# Mutating a minibinder against ribosome hibernation promoting factor

The target is ribosome hibernation promoting factor from Verrucomicrobiae.

Target sequence: MQIHISPRNIRLTAAIHGYIATRISNLEEHTHEIIGAHVALGHAESRGMRHRFLVKVHLALPGPDIHAETRDYDLYAAIDAVTEKLSTELRRRKGRSLSRNRRGARKLKKEHGSGR

Starting binder: SEEDEKEIEALAKVFGPETAKSMVKEFLAKLGAALKEAGLGSKEKQEKYLGEAQVIFHEQFLKFIAKTNYSPARQKKLRRLFALSWAKALEQQ

Co-folded model of the target and the binder:
Amino acid sequence: MQIHISPRNIRLTAAIHGYIATRISNLEEHTHEIIGAHVALGHAESRGMRHRFLVKVHLALPGPDIHAETRDYDLYAAIDAVTEKLSTELRRRKGRSLSRNRRGARKLKKEHGSGR
Amino acid sequence: SEEDEKEIEALAKVFGPETAKSMVKEFLAKLGAALKEAGLGSKEKQEKYLGEAQVIFHEQFLKFIAKTNYSPARQKKLRRLFALSWAKALEQQ
Repeated sequence: MQIHISPRNIRLTAAIHGYIATRISNLEEHTHEIIGAHVALGHAESRGMRHRFLVKVHLALPGPDIHAETRDYDLYAAIDAVTEKLSTELRRRKGRSLSRNRRGARKLKKEHGSGR
Repeated sequence: SEEDEKEIEALAKVFGPETAKSMVKEFLAKLGAALKEAGLGSKEKQEKYLGEAQVIFHEQFLKFIAKTNYSPARQKKLRRLFALSWAKALEQQ
């Protein structure tokens, strides 16, 4: 999987880069079909001195792409939260596929298994 | 906010009485001094400095956490405590 990180007004340190790469690569535990990921790092618009990070991720897949974003005062927490959103969506897609397979298998078993 | 303060209190209790709170206070005091020096610049320079300082001090805080015997789960909670305390300190400027 190719991972591209685009910082905007954020110093992209080796620690941040490594953390993002690890968290995004761990998404492959759900599927091997991820072509690539684009991660945009920035600052959320806010009033006053409260400073929130904005993390956007675009996962490229053979089917429909997945987009997620989060905001947090802790950049690492924002990365954790956005990768959890992506994990949830990848699991949801896998769950739909498994449900369709069970429905198909049940239909086939119903037509075939009555003689057993 | 009231929700943020309740979360800070809950996270601080996870670590027992004083060590994690003391370390967070020390980093926030250093931030306060650095912000006074930066306040002489333009608004745009202050915003860039704050974003960079937040990353730098967060990384320094992680180095201190790594020297503890805390589990990864407890270290994650300590990072959250630091981030919320930092945001609260900026809010009070």

All structures and binding outcomes here are computed predictions, not measurements.

## Binder helices 2, 4 and 5

Q: What do P17V in helix 2 and A73E in helix 5 do to the starting binder?

A: They are predicted to impair binding. Neither the start nor this mutant can be placed reliably on the target, so contacts offer no explanation.

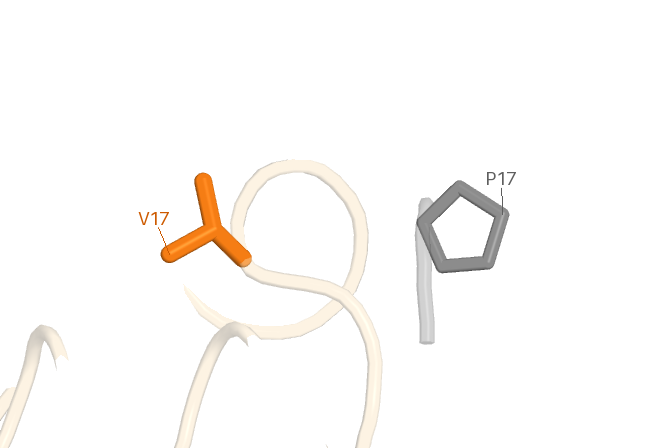
P17V, with the old binder overlaid on the new pose: old side chains are gray, new ones orange and target residues blue, though none is near enough to appear here. Each close-up shows one of several predicted models, with close polar atoms joined by dashes; the discussion ignores those that don't recur across predictions.

Q: What about Q54R, V55A and E59N, all in helix 4?

A: This mutant is also predicted to impair binding relative to the start. Its position on the target remains uncertain, as does the cause.

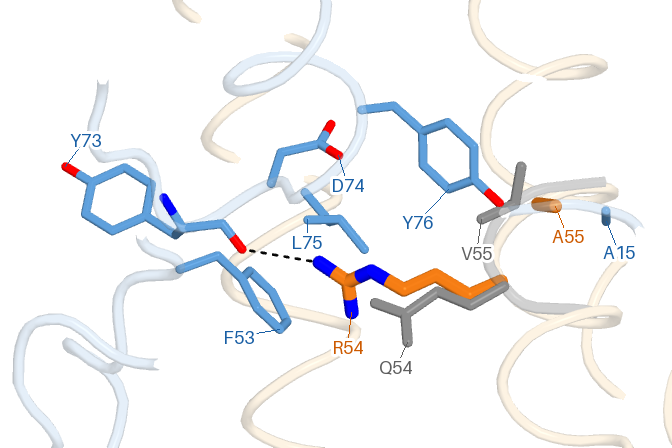
Q54R and V55A near target A15, F53 and Y73 to Y76, with the old binder overlaid on the new pose.

Q: How does the binder fare with the aromatic mutations E59Y and R80F?

A: The pair is predicted to impair binding. Again there is no dependable pose to interpret, and the start remains the best design so far.

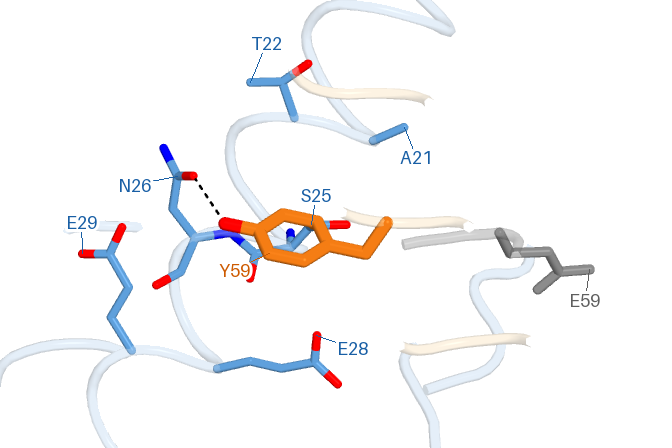
E59Y near target T22, S25, N26 and E29, with the old binder overlaid on the new pose.

Q: What follows from R74Q and A87V in helix 5?

A: They are predicted to improve binding greatly, and both are carried forward. The binder now has a well-defined pose, with its V87 against target M49 and Y73. Valine offers more nonpolar surface than alanine, which plausibly suits the methionine and the aromatic ring. Binder Q74 has no lasting target contact, but an indirect contribution cannot be excluded.

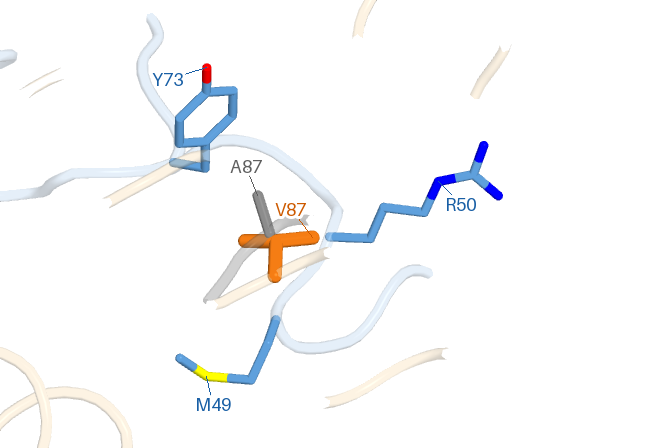
A87V beside target M49, R50 and Y73.

## Helix 4 along target R11, H43 and Y76

Q: What happens when E52H and H58F are added?

A: Binding is predicted to be severely impaired, and the pose becomes uncertain. In the best design so far, binder E52 forms a salt bridge with target R11 and rests on T13, while binder H58 lies against target Y76. A mostly neutral histidine would give up that charge pairing, though either mutation could be responsible.

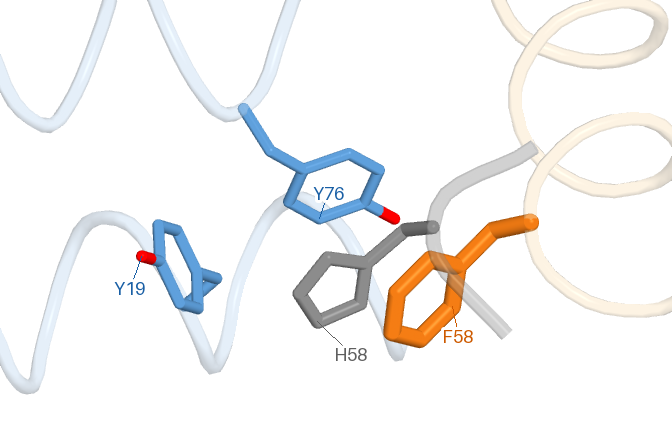
H58F beside target Y19 and Y76.

Q: And Y49N, in a loop, with L50Q next door in helix 4?

A: These are predicted to improve binding, and both are kept. Binder L50 rested against target H43 and F53. Q50 preserves those contacts and adds a hydrogen bond to H43, suggesting that an amide suits this partly polar spot. Binder position 49 has no stable contact before or after. Elsewhere, target Y73 exchanges binder R80 and A83 for D4, which lies against it and hydrogen-bonds to it.

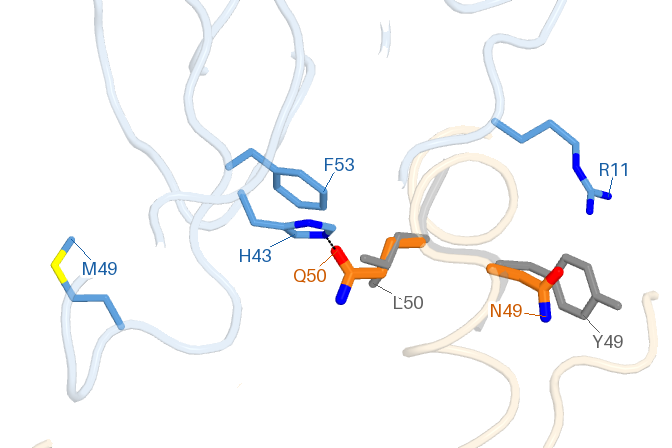
L50Q and Y49N with target R11, H43, M49 and F53.

Q: How do E52D, Q54M and R80K compare with this new best design so far?

A: Together they are predicted to impair binding sharply. The shorter binder D52 keeps the salt bridge to target R11 but loses the packing on R11 and T13. Binder M54 touches target F53, D74 and Y76, but lacks glutamine's hydrogen bond to the L75 backbone. Binder R80 paired with target D72, whereas K80 sits on Y73, near the like-charged R50. Binder D4 also leaves target Y73. Preserving charge, it seems, need not preserve fit.

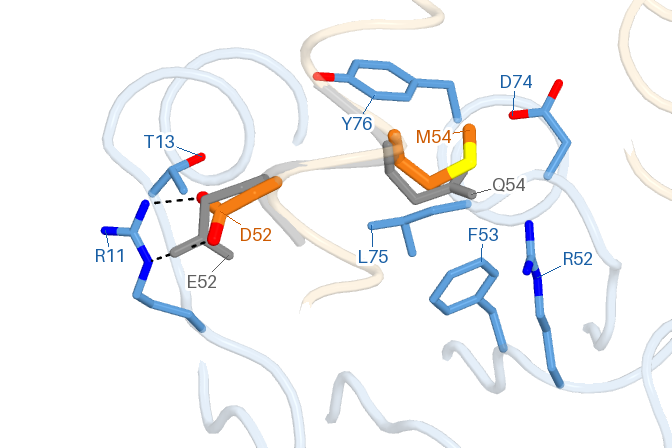
Q54M and E52D among target R11, T13, F53, D74, L75 and Y76.

## Around target M49 to H51 and D72 to Y76

Q: What is the effect of R80A and A83Y in helix 5?

A: They are predicted to impair binding greatly, leaving no reliable pose. Alanine cannot replace the salt bridge from binder R80 to target D72. Binder A83 only grazed target D74, and a bulky tyrosine may not fit there.

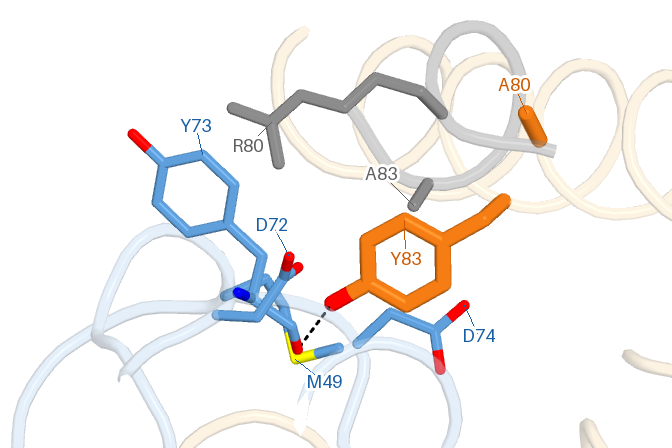
A83Y and R80A with target M49, D72, Y73 and D74.

Q: Where does E47G in helix 3, combined with L84S in helix 5, lead?

A: To a large predicted impairment of binding, with no settled placement on the target. Binder E47 leaned on target H51, and binder L84 on target Y73. The smaller replacements probably give up that packing, and glycine may also loosen its helix.

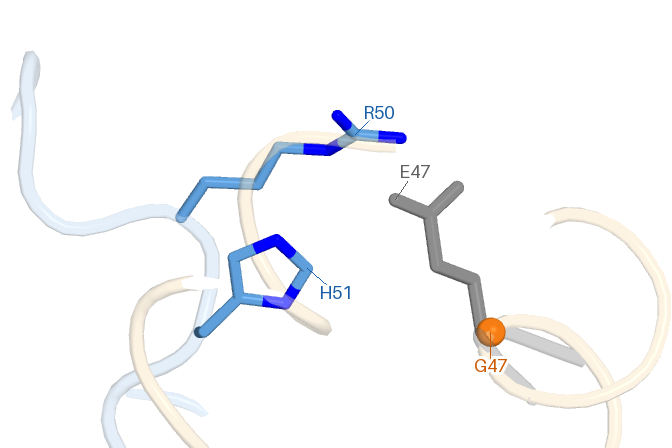
E47G near target R50 and H51, with the mutant overlaid on the earlier design's pose.

Q: What do K43M, E52D and R80N do together?

A: This combination is predicted to impair binding strongly. Binder M43 removes a positive charge near target R50 and just brushes M49. However, binder D52 again keeps only its salt bridge to target R11, and binder N80 scarcely reaches target D72. The lost packing and charge pairing may outweigh any relief from repulsion.

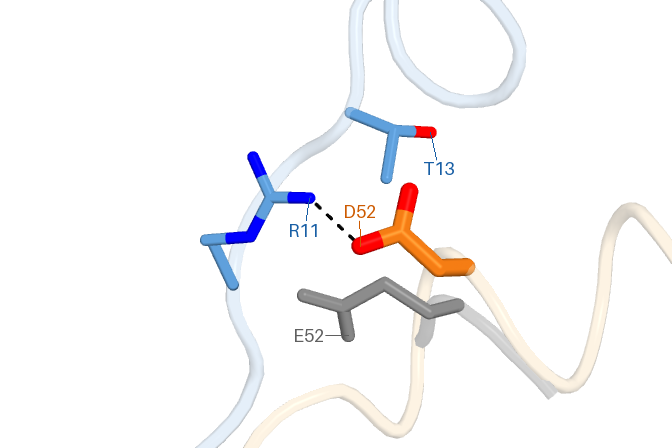
E52D beside target R11 and T13.

Q: How does a mutant with K43N, Q50L and H58Y fare?

A: Its binding is predicted to be heavily impaired. The pose shifts, and neither N43 nor L50 of the binder holds a steady contact, so the hold of Q50 on target H43 and F53 is gone. Binder Y58 stays on target Y76 and gains a hydrogen bond to D74, which apparently does not compensate.

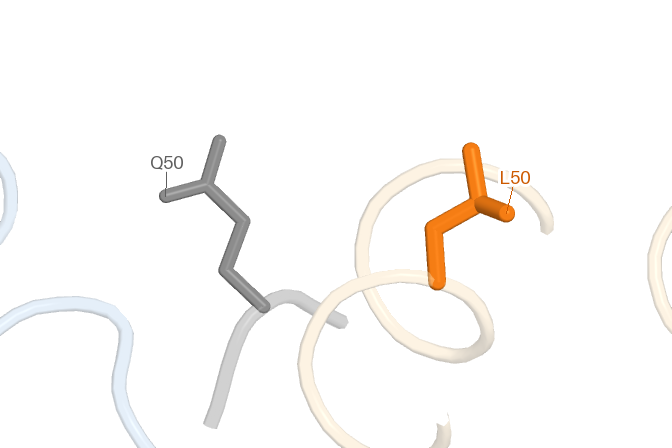
Q50L, with the old binder overlaid on the new pose and no target residue near enough to draw.

Q: What about E47W with H58A?

A: The two are predicted to impair binding greatly, and the pose is no longer well defined. Alanine lacks the ring that binder H58 laid against target Y76, and tryptophan may be too large where binder E47 met target H51. Their effects cannot be separated.

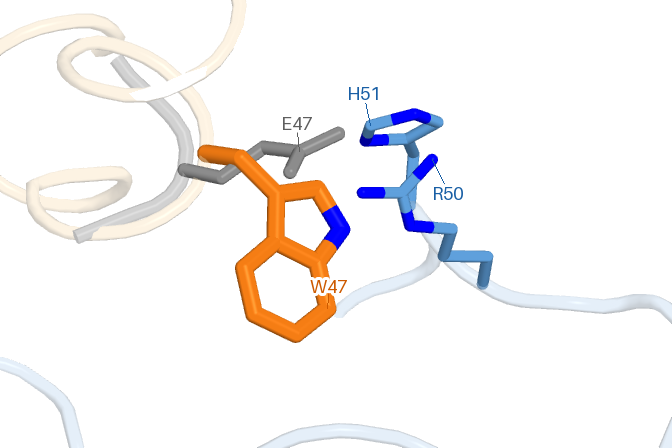
E47W near target R50 and H51, with the mutant overlaid on the earlier design's pose.

## The target's R11 and T13 loop and the Y73 region

Q: What comes of K43W in helix 3 with G51T and V55D in helix 4?

A: They are predicted to improve binding, and all three enter the best design so far. Binder G51 only skimmed target I10, R11 and I16, whereas T51 nestles against R11, T13 and I16 and hydrogen-bonds to the R11 backbone. Binder D55 trades valine's packing on target A15 and I16 for hydrogen bonds to T13 and Y76. Binder W43 hardly touches target R50 but removes the like charge beside it. Nearby, binder Q54 gains a hydrogen bond to the target Y73 backbone, while binder Q50 loses its packing on target H43. Fuller packing at 51, new polar bonds and less repulsion could each contribute.

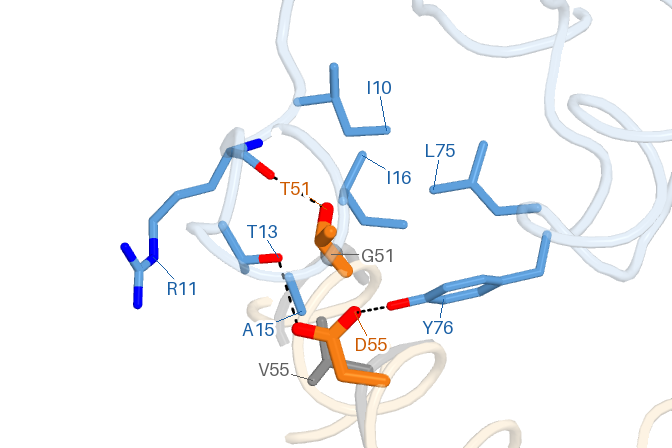
V55D and G51T among target I10, R11, T13, A15, I16 and Y76.

Q: What changes with F57Y and V87G?

A: Binding is predicted to be impaired. Binder F57 made only glancing contact with target D74, and Y57 now rests on it and forms a hydrogen bond. But binder G87 gives up valine's packing on target Y73, which may cost more than the new bond provides.

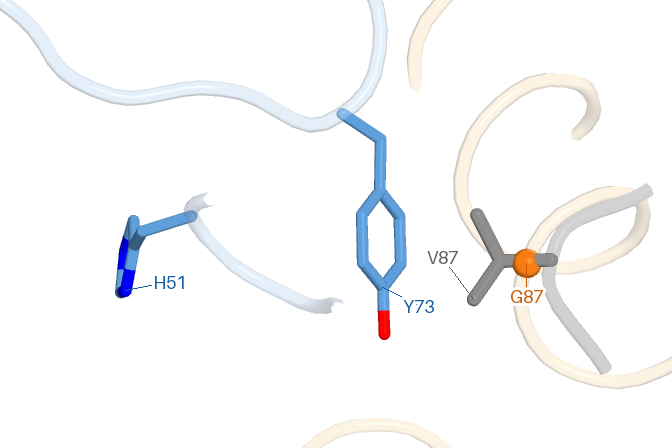
V87G with target H51 and Y73.

Q: How does E52D fare alongside D55W?

A: This mutant is predicted to impair binding. Binder W55 lies against target A15 and Y76 but forfeits aspartate's hydrogen bonds. Binder D52 keeps its salt bridge, yet both it and T51 lose their packing on target R11 and T13. New contacts elsewhere, including a salt bridge from binder D4 to target R50, seem not to offset the looser fit at this loop.

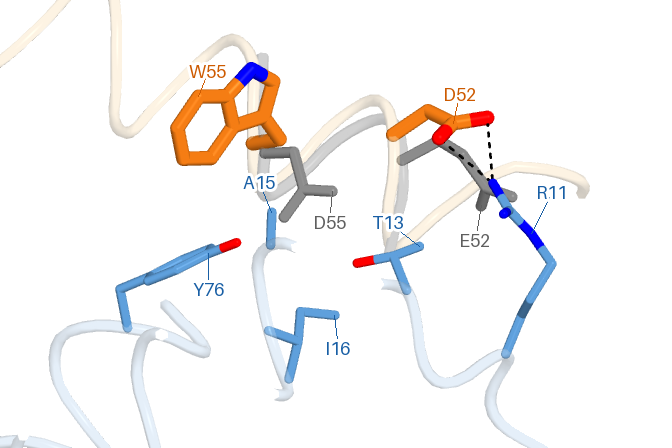
D55W and E52D with target R11, T13, A15, I16 and Y76.

Q: And two serines, E47S and R79S?

A: They are predicted to impair binding. Binder E47 by now only brushed target R50, and binder S47 and W43 both settle against target M49. Meanwhile, the salt bridge from binder R79 to target D74 becomes a hydrogen bond from S79. Losing that charge pair is a plausible cause.

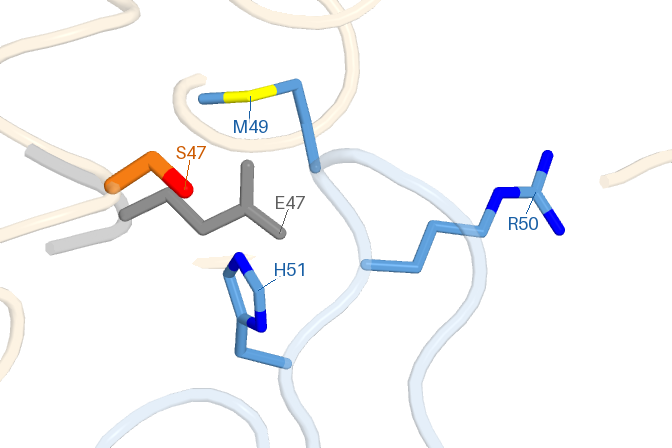
E47S near target M49, R50 and H51.

## The whole interface

The best design overall carries K43W, Y49N, L50Q, G51T, V55D, R74Q and A87V. It has a confidently modelled interface and is predicted to bind far better than the start.

Final binder: SEEDEKEIEALAKVFGPETAKSMVKEFLAKLGAALKEAGLGSWEKQEKNQTEAQDIFHEQFLKFIAKTNYSPAQQKKLRRLFALSWVKALEQQ

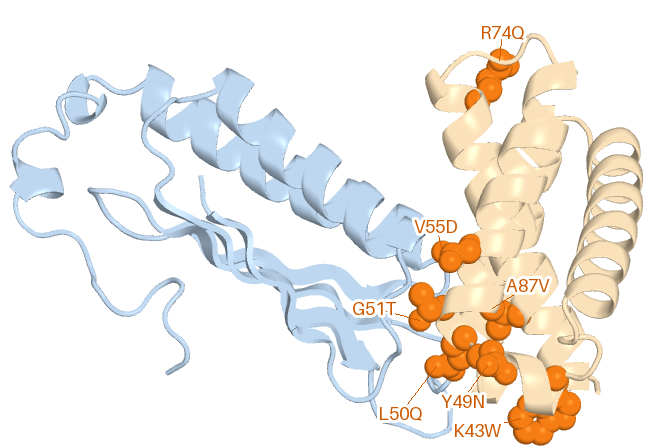
The final complex, with the target pale blue, the binder pale orange and side chains that differ from the start as orange spheres.

In binder helix 4, the predictions favor polar side chains that also pack closely. Glutamines at 50 and 54 rest on target F53, the first hydrogen-bonding to H43 and the second to the Y73 and L75 backbone. Threonine at 51 and glutamate at 52 fit target R11 and T13. Aspartate at 55 bonds to target T13 and Y76, and histidine at 58 lies against that same tyrosine.

In binder helix 5, they favor arginines at 79 and 80, opposite target D74 and D72 respectively. Nonpolar binder L84 and V87 cover target Y73, which also hydrogen-bonds to binder D4 from helix 1.

Since every mutant combines mutations, lessons about single positions are inferences. With that caution, the predictions argue against shortening binder E52, replacing H58 or either arginine, shrinking L84 or V87, giving up the hydrogen bonds at 50, 54 and 55, and placing a positive charge beside target R50.